Computed replacements in an antibody Fv against a thioredoxin-like fold protein

The target is a thioredoxin-like fold domain-containing protein from an unclassified member of candidate division Zixibacteria.

Target sequence: MARKIEVFTAGCPICTETLELVKSATKDCGCQVMEKRFVDKAYADEAKSYGIKAMPAIVVDGVLVYEGRPERKWAGAMLKL

Starting antibody Fv, with heavy chain (HC) and light chain (LC) each numbered sequentially: VH: EVQLQQSGPVLVKPGASVKISCKASGYDFTFYSIHWVRQSNGKSLEWIGRIFPGIDTISYKHNFKDKASLTVDKSSSTAYMELHSLTSEDSAVYYCARSNLDYWGQGTTLTVSS VL: QAVVTQESALTTSPGETVTLTCRSSTGAIGEGQYLNWVQEKPDHLFTGLIAGITDRLPGVPARFSGSLIGDKAALTITGAQTEDEAIYFCALYTNELWVFGGGTKLTVL

Co-folded model of the target and the binder:
């Protein structure tokens, strides 16, 4: 199942770890994983439109599913939705 | 209470290798990277690299790629740094720190005597 | 690579407010920059103080605060205490690397 996964980041160490967890959890799905750094105005505007209040944040197929540092098992479980 | 407990001081001869341990407690070891930093005589701090125990992702500063090897043992919540081909220039205090640099080990003094 | 610069030493007195600064050679420290402050006390005791320029870490006394002043990051100690005598490092997280400043030795007399 190919999903569009957007990881909004603030360039922090926890953001680096979160992106790595998402890539690991999605390695077998053919999913499109994009890092969207908050300093980019276009991505900041996109984050605002999703109602994102905390970084890192994860959006799956246009739906905000997590804000803050995800549990490793939670990131894996996302792909089964 | 998060704690990082490092192995004791080490005295070795040039050319040797050494393995420094960093035992973590008080949190889920797999959720945070362990960063390694050294402090030389002039109080300077240098970042060496990090390992993310959850998925075994490793990064090194370029000048440490051939000097350091980072591993973990998840069953004991312990991170390791092996230092290779030691010279007197590697004499320093070596620290482990949890990601975001919030908690630090007590340091391991490495002395490489000529 | 970035060079991170701090005052080498500062002196203050108990009860005074003191501000330490941190500058990057690659430009202003501002939005989109991630910078931490750590404290080193005697016997190699390192403790994180501030994360992400402003966020006080759990257990850190309220007298420590992080901010931006112009193009620099700043650590302010409001009402310094004798136990605040230490070396303070800033650490810039850039390109997935930590770059440390040279450290500021704070003396409290």
């Amino acid at each position: 199942m190919a999903r569009k996964i957007e990881v909004f980041t603030a360039g922090c160490p926890i953001c680096t770890e979160t992106l790595e967890l998402v890539k690991s959890a999605t390695k077998d799905c053919g999913c499109q994983v994009m890092e969207k750094r908050f300093v980019d105005k276009a991505y900041a505007d996109e984050a605002k439109s999703y109602g994102i209040k905390a970084m890192p944040a994860i959006v799956v197929d246009g739906v905000l599913v997590y804000e803050g540092r995800p549990e490793r098992k939670w990131a894996g479980a996302m792909l089964k939705l | 209470e998060v704690q990082l407990q490092q192995s004791g001081p080490v005295l070795v001869k040039p050319g040797a290798s050494v393995k420094i341990s960093c035992k973590a407690s008080g949190y889920d070891f797999t959720f945070y990277s362990i960063h390694w930093v050294r402090q030389s005589n002039g109080k300077s701090l240098e970042w060496i690299g990090r390992i993310f125990p959850g998925i075994d992702t490793i990064s090194y500063k370029h000048n440490f790629k051939d000097k350091a090897s980072l591993t973990v043992d998840k069953s004991s919540s312990t991170a390791y740094m092996e230092l290779h081909s030691l010279t007197s220039e590697d004499s320093a205090v070596y620290y482990c720190a949890r990601s975001n640099l919030d908690y630090w080990g007590q340091g391991t003094t490495l002395t490489v005597s000529s | 690579q970035a060079v991170v610069t701090q005052e080498s030493a500062l002196t203050t007195s108990p009860g005074e407010t003191v501000t330490l600064t941190c500058r990057s050679s690659t430009g202003a420290i501002g939005e989109g920059q991630y910078l931490n402050w750590v404290q080193e006390k005697p016997d190699h005791l390192f403790t994180g103080l501030i994360a992400g320029i402003t966020d006080r870490l759990p257990g850190v006394p309220a007298r420590f605060s992080g901010s931006l002043i112009g193009d620099k990051a700043a650590l302010t100690i409001t009402g310094a205490q004798t136990e605040d005598e230490a070396i303070y490092f800033c650490a810039l997280y850039t390109n997935e690397l930590w770059v440390f400043g040279g450290g500021t030795k704070l003396t409290v007399l």

Every structure and every effect on binding described here is calculated; none has been measured in a laboratory.

The first variant combines HC I55L with LC Y93V, and its computed binding goes down by a large margin. In the working design, HC I55 in CDR-H2 lies against target E20, L21 and S24. LC Y93 in CDR-L3 covers target G11, C12 and P13 and hydrogen-bonds to target T16. The model cannot place this variant on the target with confidence, so no new contacts can be read. Valine has neither the ring nor the hydroxyl of tyrosine, which may explain part of the drop, but the pair leaves the two effects unseparated. The working design is unchanged.

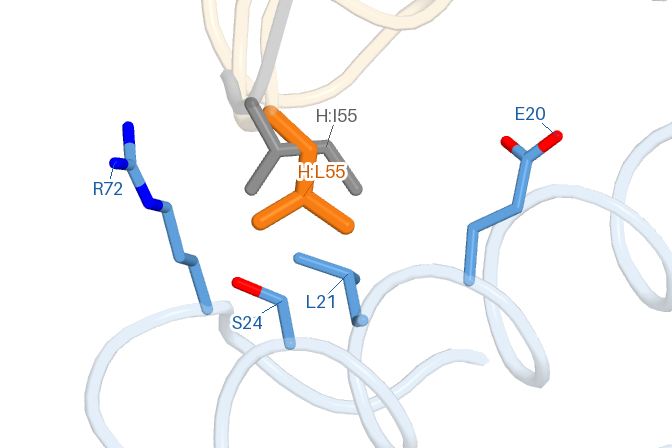
HC I55L, with the old side chain in gray, the new one in orange and target residues E20, L21, S24 and R72 in blue, the variant laid onto the earlier design's pose. Throughout, dashed lines are the polar contacts of just the one model drawn; some don't hold up in repeat predictions, and the text doesn't count them.

The next variant is HC R50P/LC Y34D, which scores far below the working design in the predictions. HC R50 in CDR-H2 forms a salt bridge with target E20, and LC Y34 in CDR-L1 rests on target C12 and P13. Again the predicted placement is too uncertain to show what the new residues do. Proline carries no charge to pair with E20, a likely contributor, though the loss of the LC tyrosine could matter as much. The working design stays as it is.

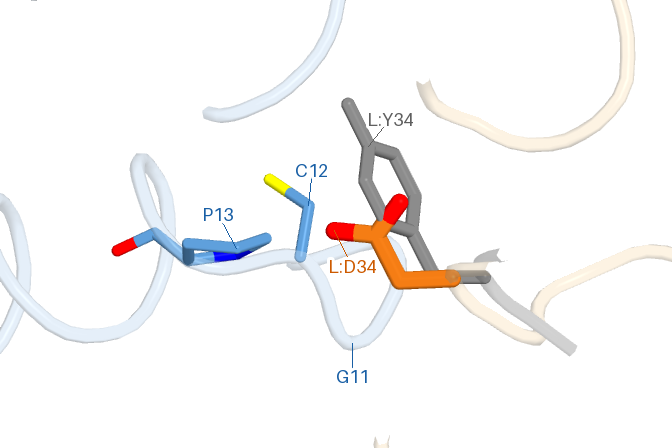
LC Y34D beside target G11, C12 and P13, with the variant laid onto the earlier design's pose.

HC R50H/LC Y34F touches the same two positions with milder chemistry, and computed binding still drops a long way. Histidine can carry a positive charge but often does not, so its pairing with target E20 is probably less dependable than arginine's. Phenylalanine keeps the ring of LC Y34 and loses only the hydroxyl. The contacts of Y34 with target C12 and P13 do not show why that hydroxyl would matter, and the complex is not modelled confidently enough to say more. Neither replacement is carried forward.

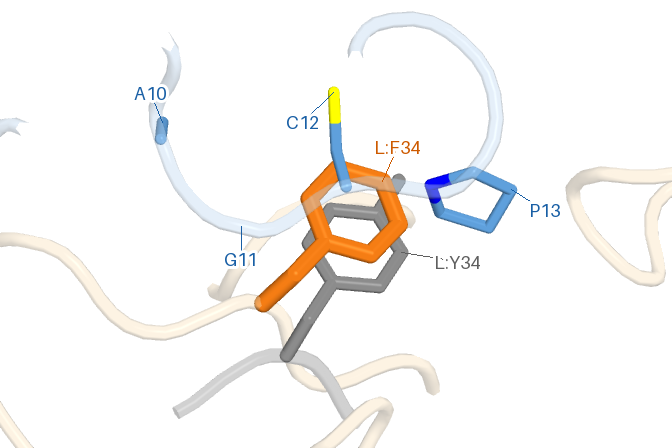
LC Y34F with target residues A10, G11, C12 and P13.

Four replacements come together in HC F31L/S33R/N100S with LC Y34K, and the variant falls far below the working design in predicted binding. In CDR-H1, the backbone of HC F31 hydrogen-bonds to target R69 while its ring sits against target E71 and R72. HC S33 hydrogen-bonds to target E17 through both backbone and side chain. HC N100 in CDR-H3 makes only slight contact with target P13, and LC Y34 covers C12 and P13. No reliable arrangement is predicted for the new side chains. Arginine is much larger than serine and may not fit where S33 sits, but with four changes at once no single one can be blamed. The working design is kept.

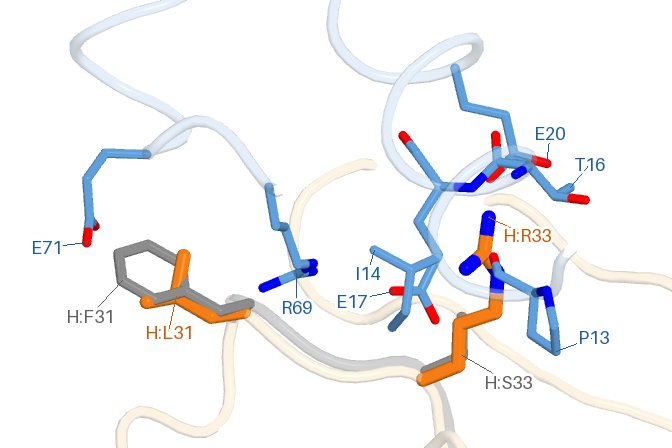
HC F31L and S33R near target P13, I14, T16, E17, E20, R69 and E71, with the variant laid onto the earlier design's pose.

HC F31Y/P53I/N100S with LC E96G is another four-way variant, and computed binding again goes down sharply. HC P53 in CDR-H2 has no lasting contact with the target, and HC N100 has only its marginal one with P13. LC E96 in CDR-L3 lies against target T16, and glycine has no side chain to do the same, so that contact is probably lost. HC F31Y keeps an aromatic ring at position 31. Because the predicted complex is uncertain, the share of each replacement stays unknown, and none is retained.

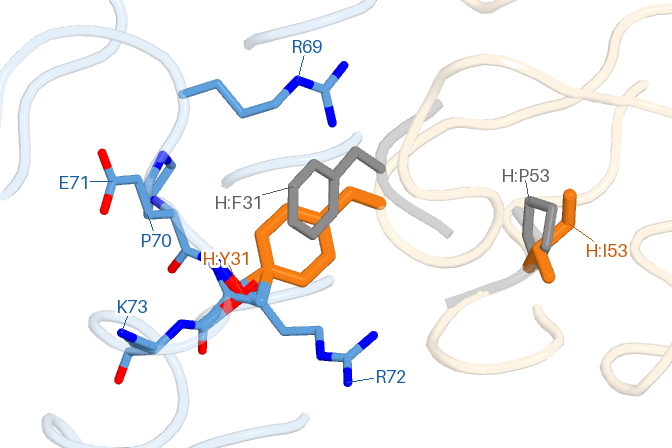
HC F31Y and P53I with target residues R69, P70, E71, R72 and K73.

In HC R50S/LC Y93W, computed binding falls far below that of the working design. Serine is short and uncharged, so it cannot form the salt bridge that HC R50 makes with target E20. Tryptophan keeps an aromatic group at LC 93 but is bulkier than tyrosine, where the original residue meets target G11, C12 and P13 and hydrogen-bonds to T16. With no trustworthy placement for the variant, the predictions do not divide the loss between the chains. The working design carries on unaltered.

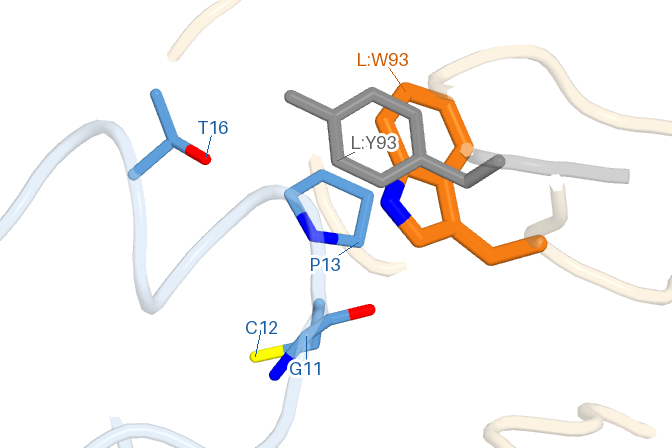
LC Y93W with target residues G11, C12, P13 and T16.

HC R50S/S99Y keeps the serine at position 50 and adds a change in CDR-H3; it, too, scores far below the working design by computation. HC S99 hydrogen-bonds to target E17, close to the salt bridge between HC R50 and target E20. Tyrosine also has a hydroxyl, but on a much larger side chain, and it may crowd a place that suits serine. The model gives no dependable contacts for either new residue, and both are dropped.

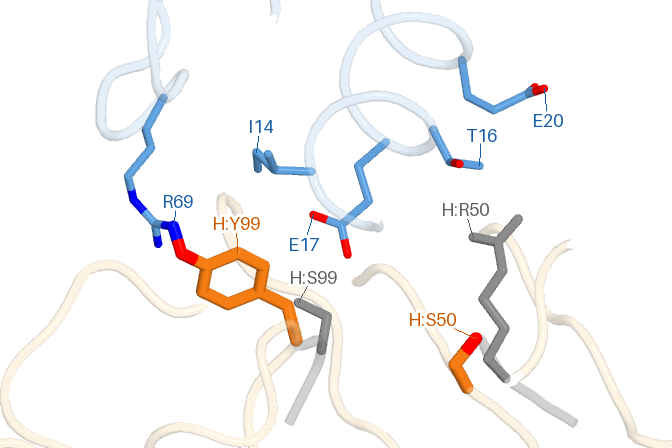
HC S99Y and R50S with target residues I14, T16, E17, E20 and R69.

The variant HC F31Y/I55P/N100L with LC G32L scores above the working design in predicted binding. HC Y31 now rests on target R72, without the earlier backbone hydrogen bond to R69 or the contact with E71. HC P55 keeps only the E20 part of what I55 touched. HC L100 lies against target P13 and I14, where N100 made slight contact, and LC L32 in CDR-L1 lightly touches target A10, F38 and V39. The gain plausibly comes from more greasy surface meeting greasy surface, which would favor the two leucines, but the four replacements are not tested apart. All four enter the working design.

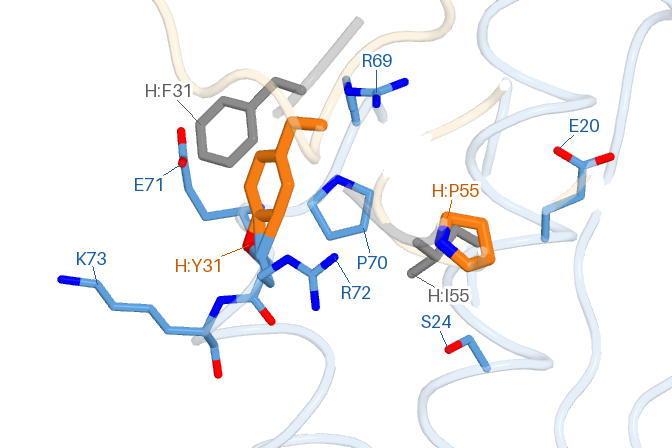
HC F31Y and I55P with target residues E20, S24, R69, P70, E71, R72 and K73.

On this new base, HC R50M/S99Y takes computed binding down, though the complex is still placed. HC M50 holds no lasting contact with the target, so the salt bridge to E20 is gone. HC Y99 lies against target E17 in place of the serine's hydrogen bond. Elsewhere HC P55 gains contact with target S24, while HC T57 loses its contact with E20. Methionine is uncharged, and the missing charge pair is a reasonable explanation, although S99Y could share in it. Both positions keep their earlier residues.

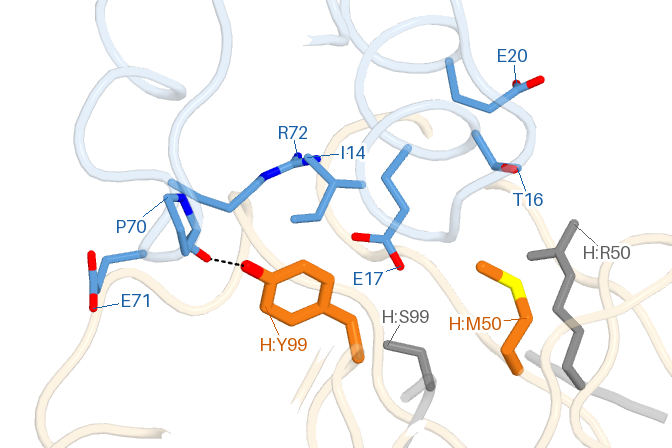
HC S99Y and R50M with target residues I14, T16, E17, E20, P70, E71 and R72.

With HC Y32T/G54A, computed binding goes up. Neither original residue has a lasting contact with the target. HC T32 in CDR-H1 lightly touches target E17 and R69, and HC A54 in CDR-H2 grazes L21. HC Y31 also gains contact with target L21, whereas HC P55 loses its contact with E20. The smaller threonine may leave its neighbor Y31 more room, but the contacts are modest and do not say which replacement matters more. Both join the working design.

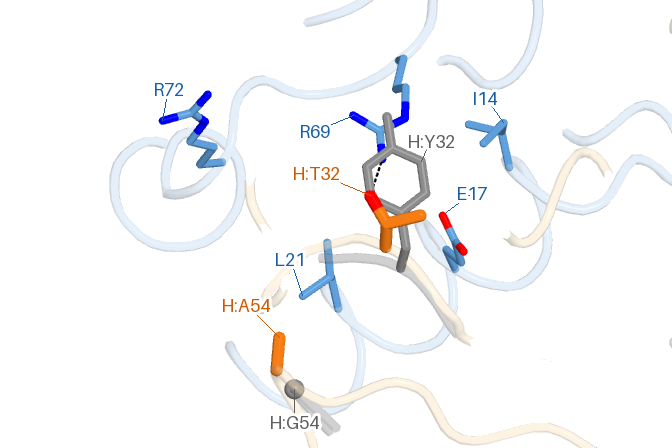
HC Y32T and G54A with target residues I14, E17, L21, R69 and R72.

Two CDR-H1 changes, HC D28Q/Y31R, form the next variant, which scores below the working design in the predictions. HC D28 pairs with target R72 in a salt bridge, and HC Y31 lies against target L21, R72 and K73. After replacement, Q28 has no lasting contact and R31 only brushes E17. HC T32 gains a hydrogen bond to target E17, while HC T57 loses E20. Removing a negative charge and adding a positive one near target R72 and K73 is probably unfavorable. The working design keeps D28 and Y31.

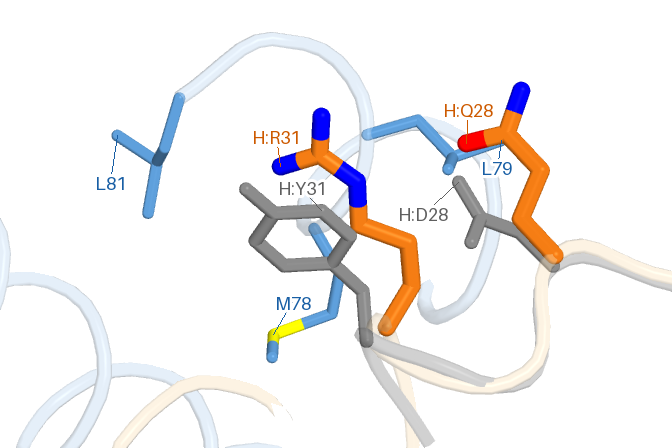
HC Y31R and D28Q with target residues M78, L79 and L81, with the old binder laid onto the new pose.

HC T32Y/R50K/S99N/L100F sends computed binding far down. T32Y restores the starting residue in place of a threonine that lightly touches target E17 and R69. R50K keeps the positive charge facing target E20, S99N replaces the serine that hydrogen-bonds to E17, and L100F puts a larger, aromatic side chain where leucine lies against I14. The conservative charge swap does not rescue the variant, so charge alone may not be enough at position 50, but the uncertain placement and four joint changes leave this open. Nothing is carried forward.

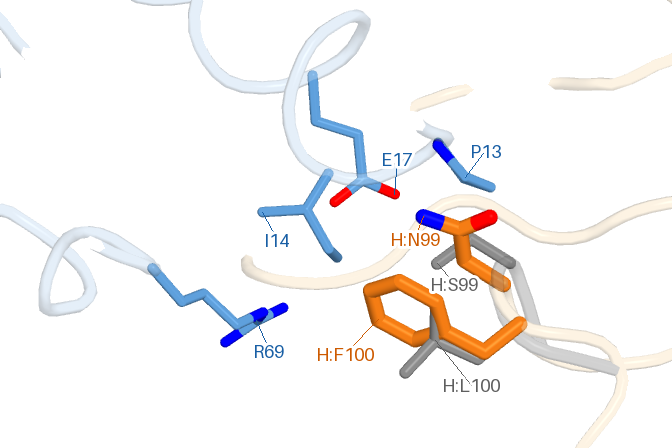
HC S99N and L100F with target residues P13, I14, E17 and R69, with the variant laid onto the earlier design's pose.

HC T32Y/F52L scores below the working design in predicted binding. HC F52 in CDR-H2 covers target E17, E20 and L21; L52 still meets the two glutamates but loses L21. HC Y32 touches E17 only lightly. HC P55 gains S24, while HC Y31 loses R72 and HC T57 loses a hydrogen bond to E20. Leucine offers less surface than phenylalanine, a plausible part of the decline, with T32Y as a possible partner in it. The working design retains T32 and F52.

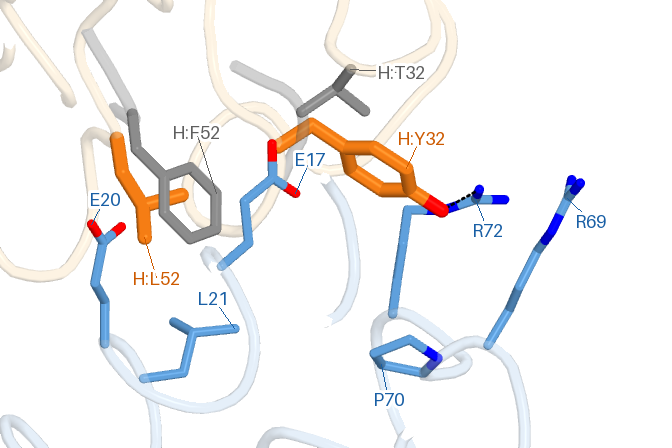
HC F52L and T32Y with target residues E17, E20, L21, R69, P70 and R72.

For HC D28A/LC Y93V, computed binding is far lower than for the working design. Alanine cannot form the salt bridge that HC D28 makes with target R72. Valine comes up again at LC 93, where tyrosine covers target G11, C12 and P13 and hydrogen-bonds to T16; it lacks the polar group for that bond. The new complex is not predicted reliably, and the two losses cannot be told apart. Both original residues stay.

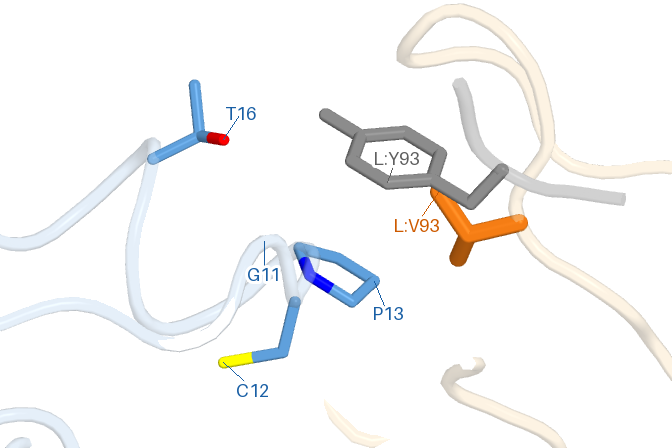
LC Y93V with target residues G11, C12, P13 and T16.

HC D56G/LC L97R scores above the working design in the predictions. HC position 56 is in CDR-H2 and LC position 97 in CDR-L3, and neither has a lasting contact with the target before or after the change. The listed contacts therefore do not explain the gain, nor do they show which replacement brings it. Both become part of the working design.

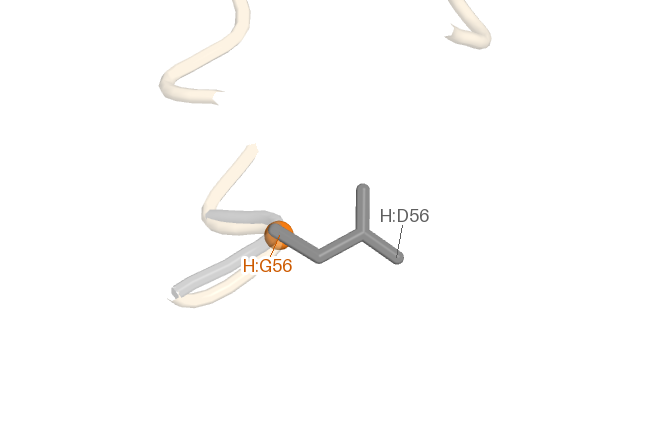
HC D56G, with no target residue close enough to be drawn.

In HC T32E/F52N, computed binding goes down. HC E32 reaches target R69, a contact that opposite charges should favor, and N52 hydrogen-bonds to target E20. Against these gains, the broad contact of HC F52 with target E17, E20 and L21 disappears, and HC Y31 loses L21. The small polar asparagine probably cannot replace the surface covered by phenylalanine, though T32E is not tested alone. Neither replacement is kept.

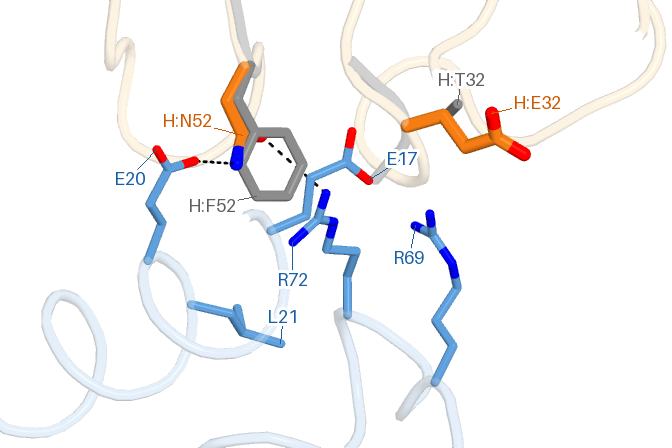
HC F52N and T32E with target residues E17, E20, L21, R69 and R72.

The best design overall is thus the one completed by HC D56G/LC L97R. It differs from the start by HC F31Y/Y32T/G54A/I55P/D56G/N100L and LC G32L/L97R. Its predicted binding is far above that of the starting design, and its modelled interface carries moderate confidence.

Final design: VH: EVQLQQSGPVLVKPGASVKISCKASGYDFTYTSIHWVRQSNGKSLEWIGRIFPAPGTISYKHNFKDKASLTVDKSSSTAYMELHSLTSEDSAVYYCARSLLDYWGQGTTLTVSS VL: QAVVTQESALTTSPGETVTLTCRSSTGAIGELQYLNWVQEKPDHLFTGLIAGITDRLPGVPARFSGSLIGDKAALTITGAQTEDEAIYFCALYTNERWVFGGGTKLTVL

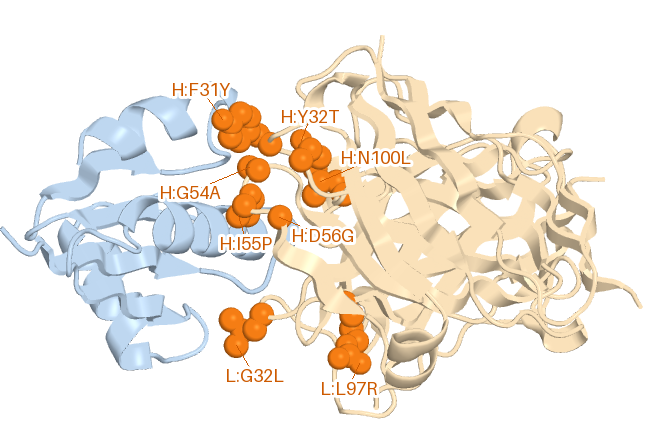
The whole final complex, with the target in pale blue, the binder in pale orange and the side chains that differ from the start as orange spheres.

Taken together, the predictions favor a binder that meets the acidic target residues E17 and E20 with a positive charge and small hydrogen-bonding side chains. HC R50 pairs with E20, and every replacement tried there (P, H, S, M and K) accompanies a loss, always alongside another change. HC S33 and S99 bond to E17; variants with arginine at 33, or tyrosine or asparagine at 99, all decline. Beside them, HC F52 favors a broad aromatic side chain, since variants with leucine or asparagine score lower.

Around target G11, C12 and P13, the predictions favor tyrosine at LC 34 and LC 93. Even the close relatives phenylalanine at 34 and tryptophan at 93 appear only in variants that fall far. LC W98 also lies against P13 but is never varied. HC L100 suits the greasy patch of P13 and I14; variants with serine or phenylalanine there do poorly.

At the edge of the interface, HC D28 is best left negative opposite target R72, and HC Y31 aromatic near L21, as added positive charge there coincides with a loss. HC T32 and P55 belong to improved designs, but their own shares are unproven. The predictions thus advise against removing the charge at HC 50, enlarging HC 33 or 99, or trimming the aromatic residues at HC 52, LC 34 and LC 93. The benefit linked to HC G56 and LC R97 remains unexplained by contacts, and so makes a weak basis for a general rule.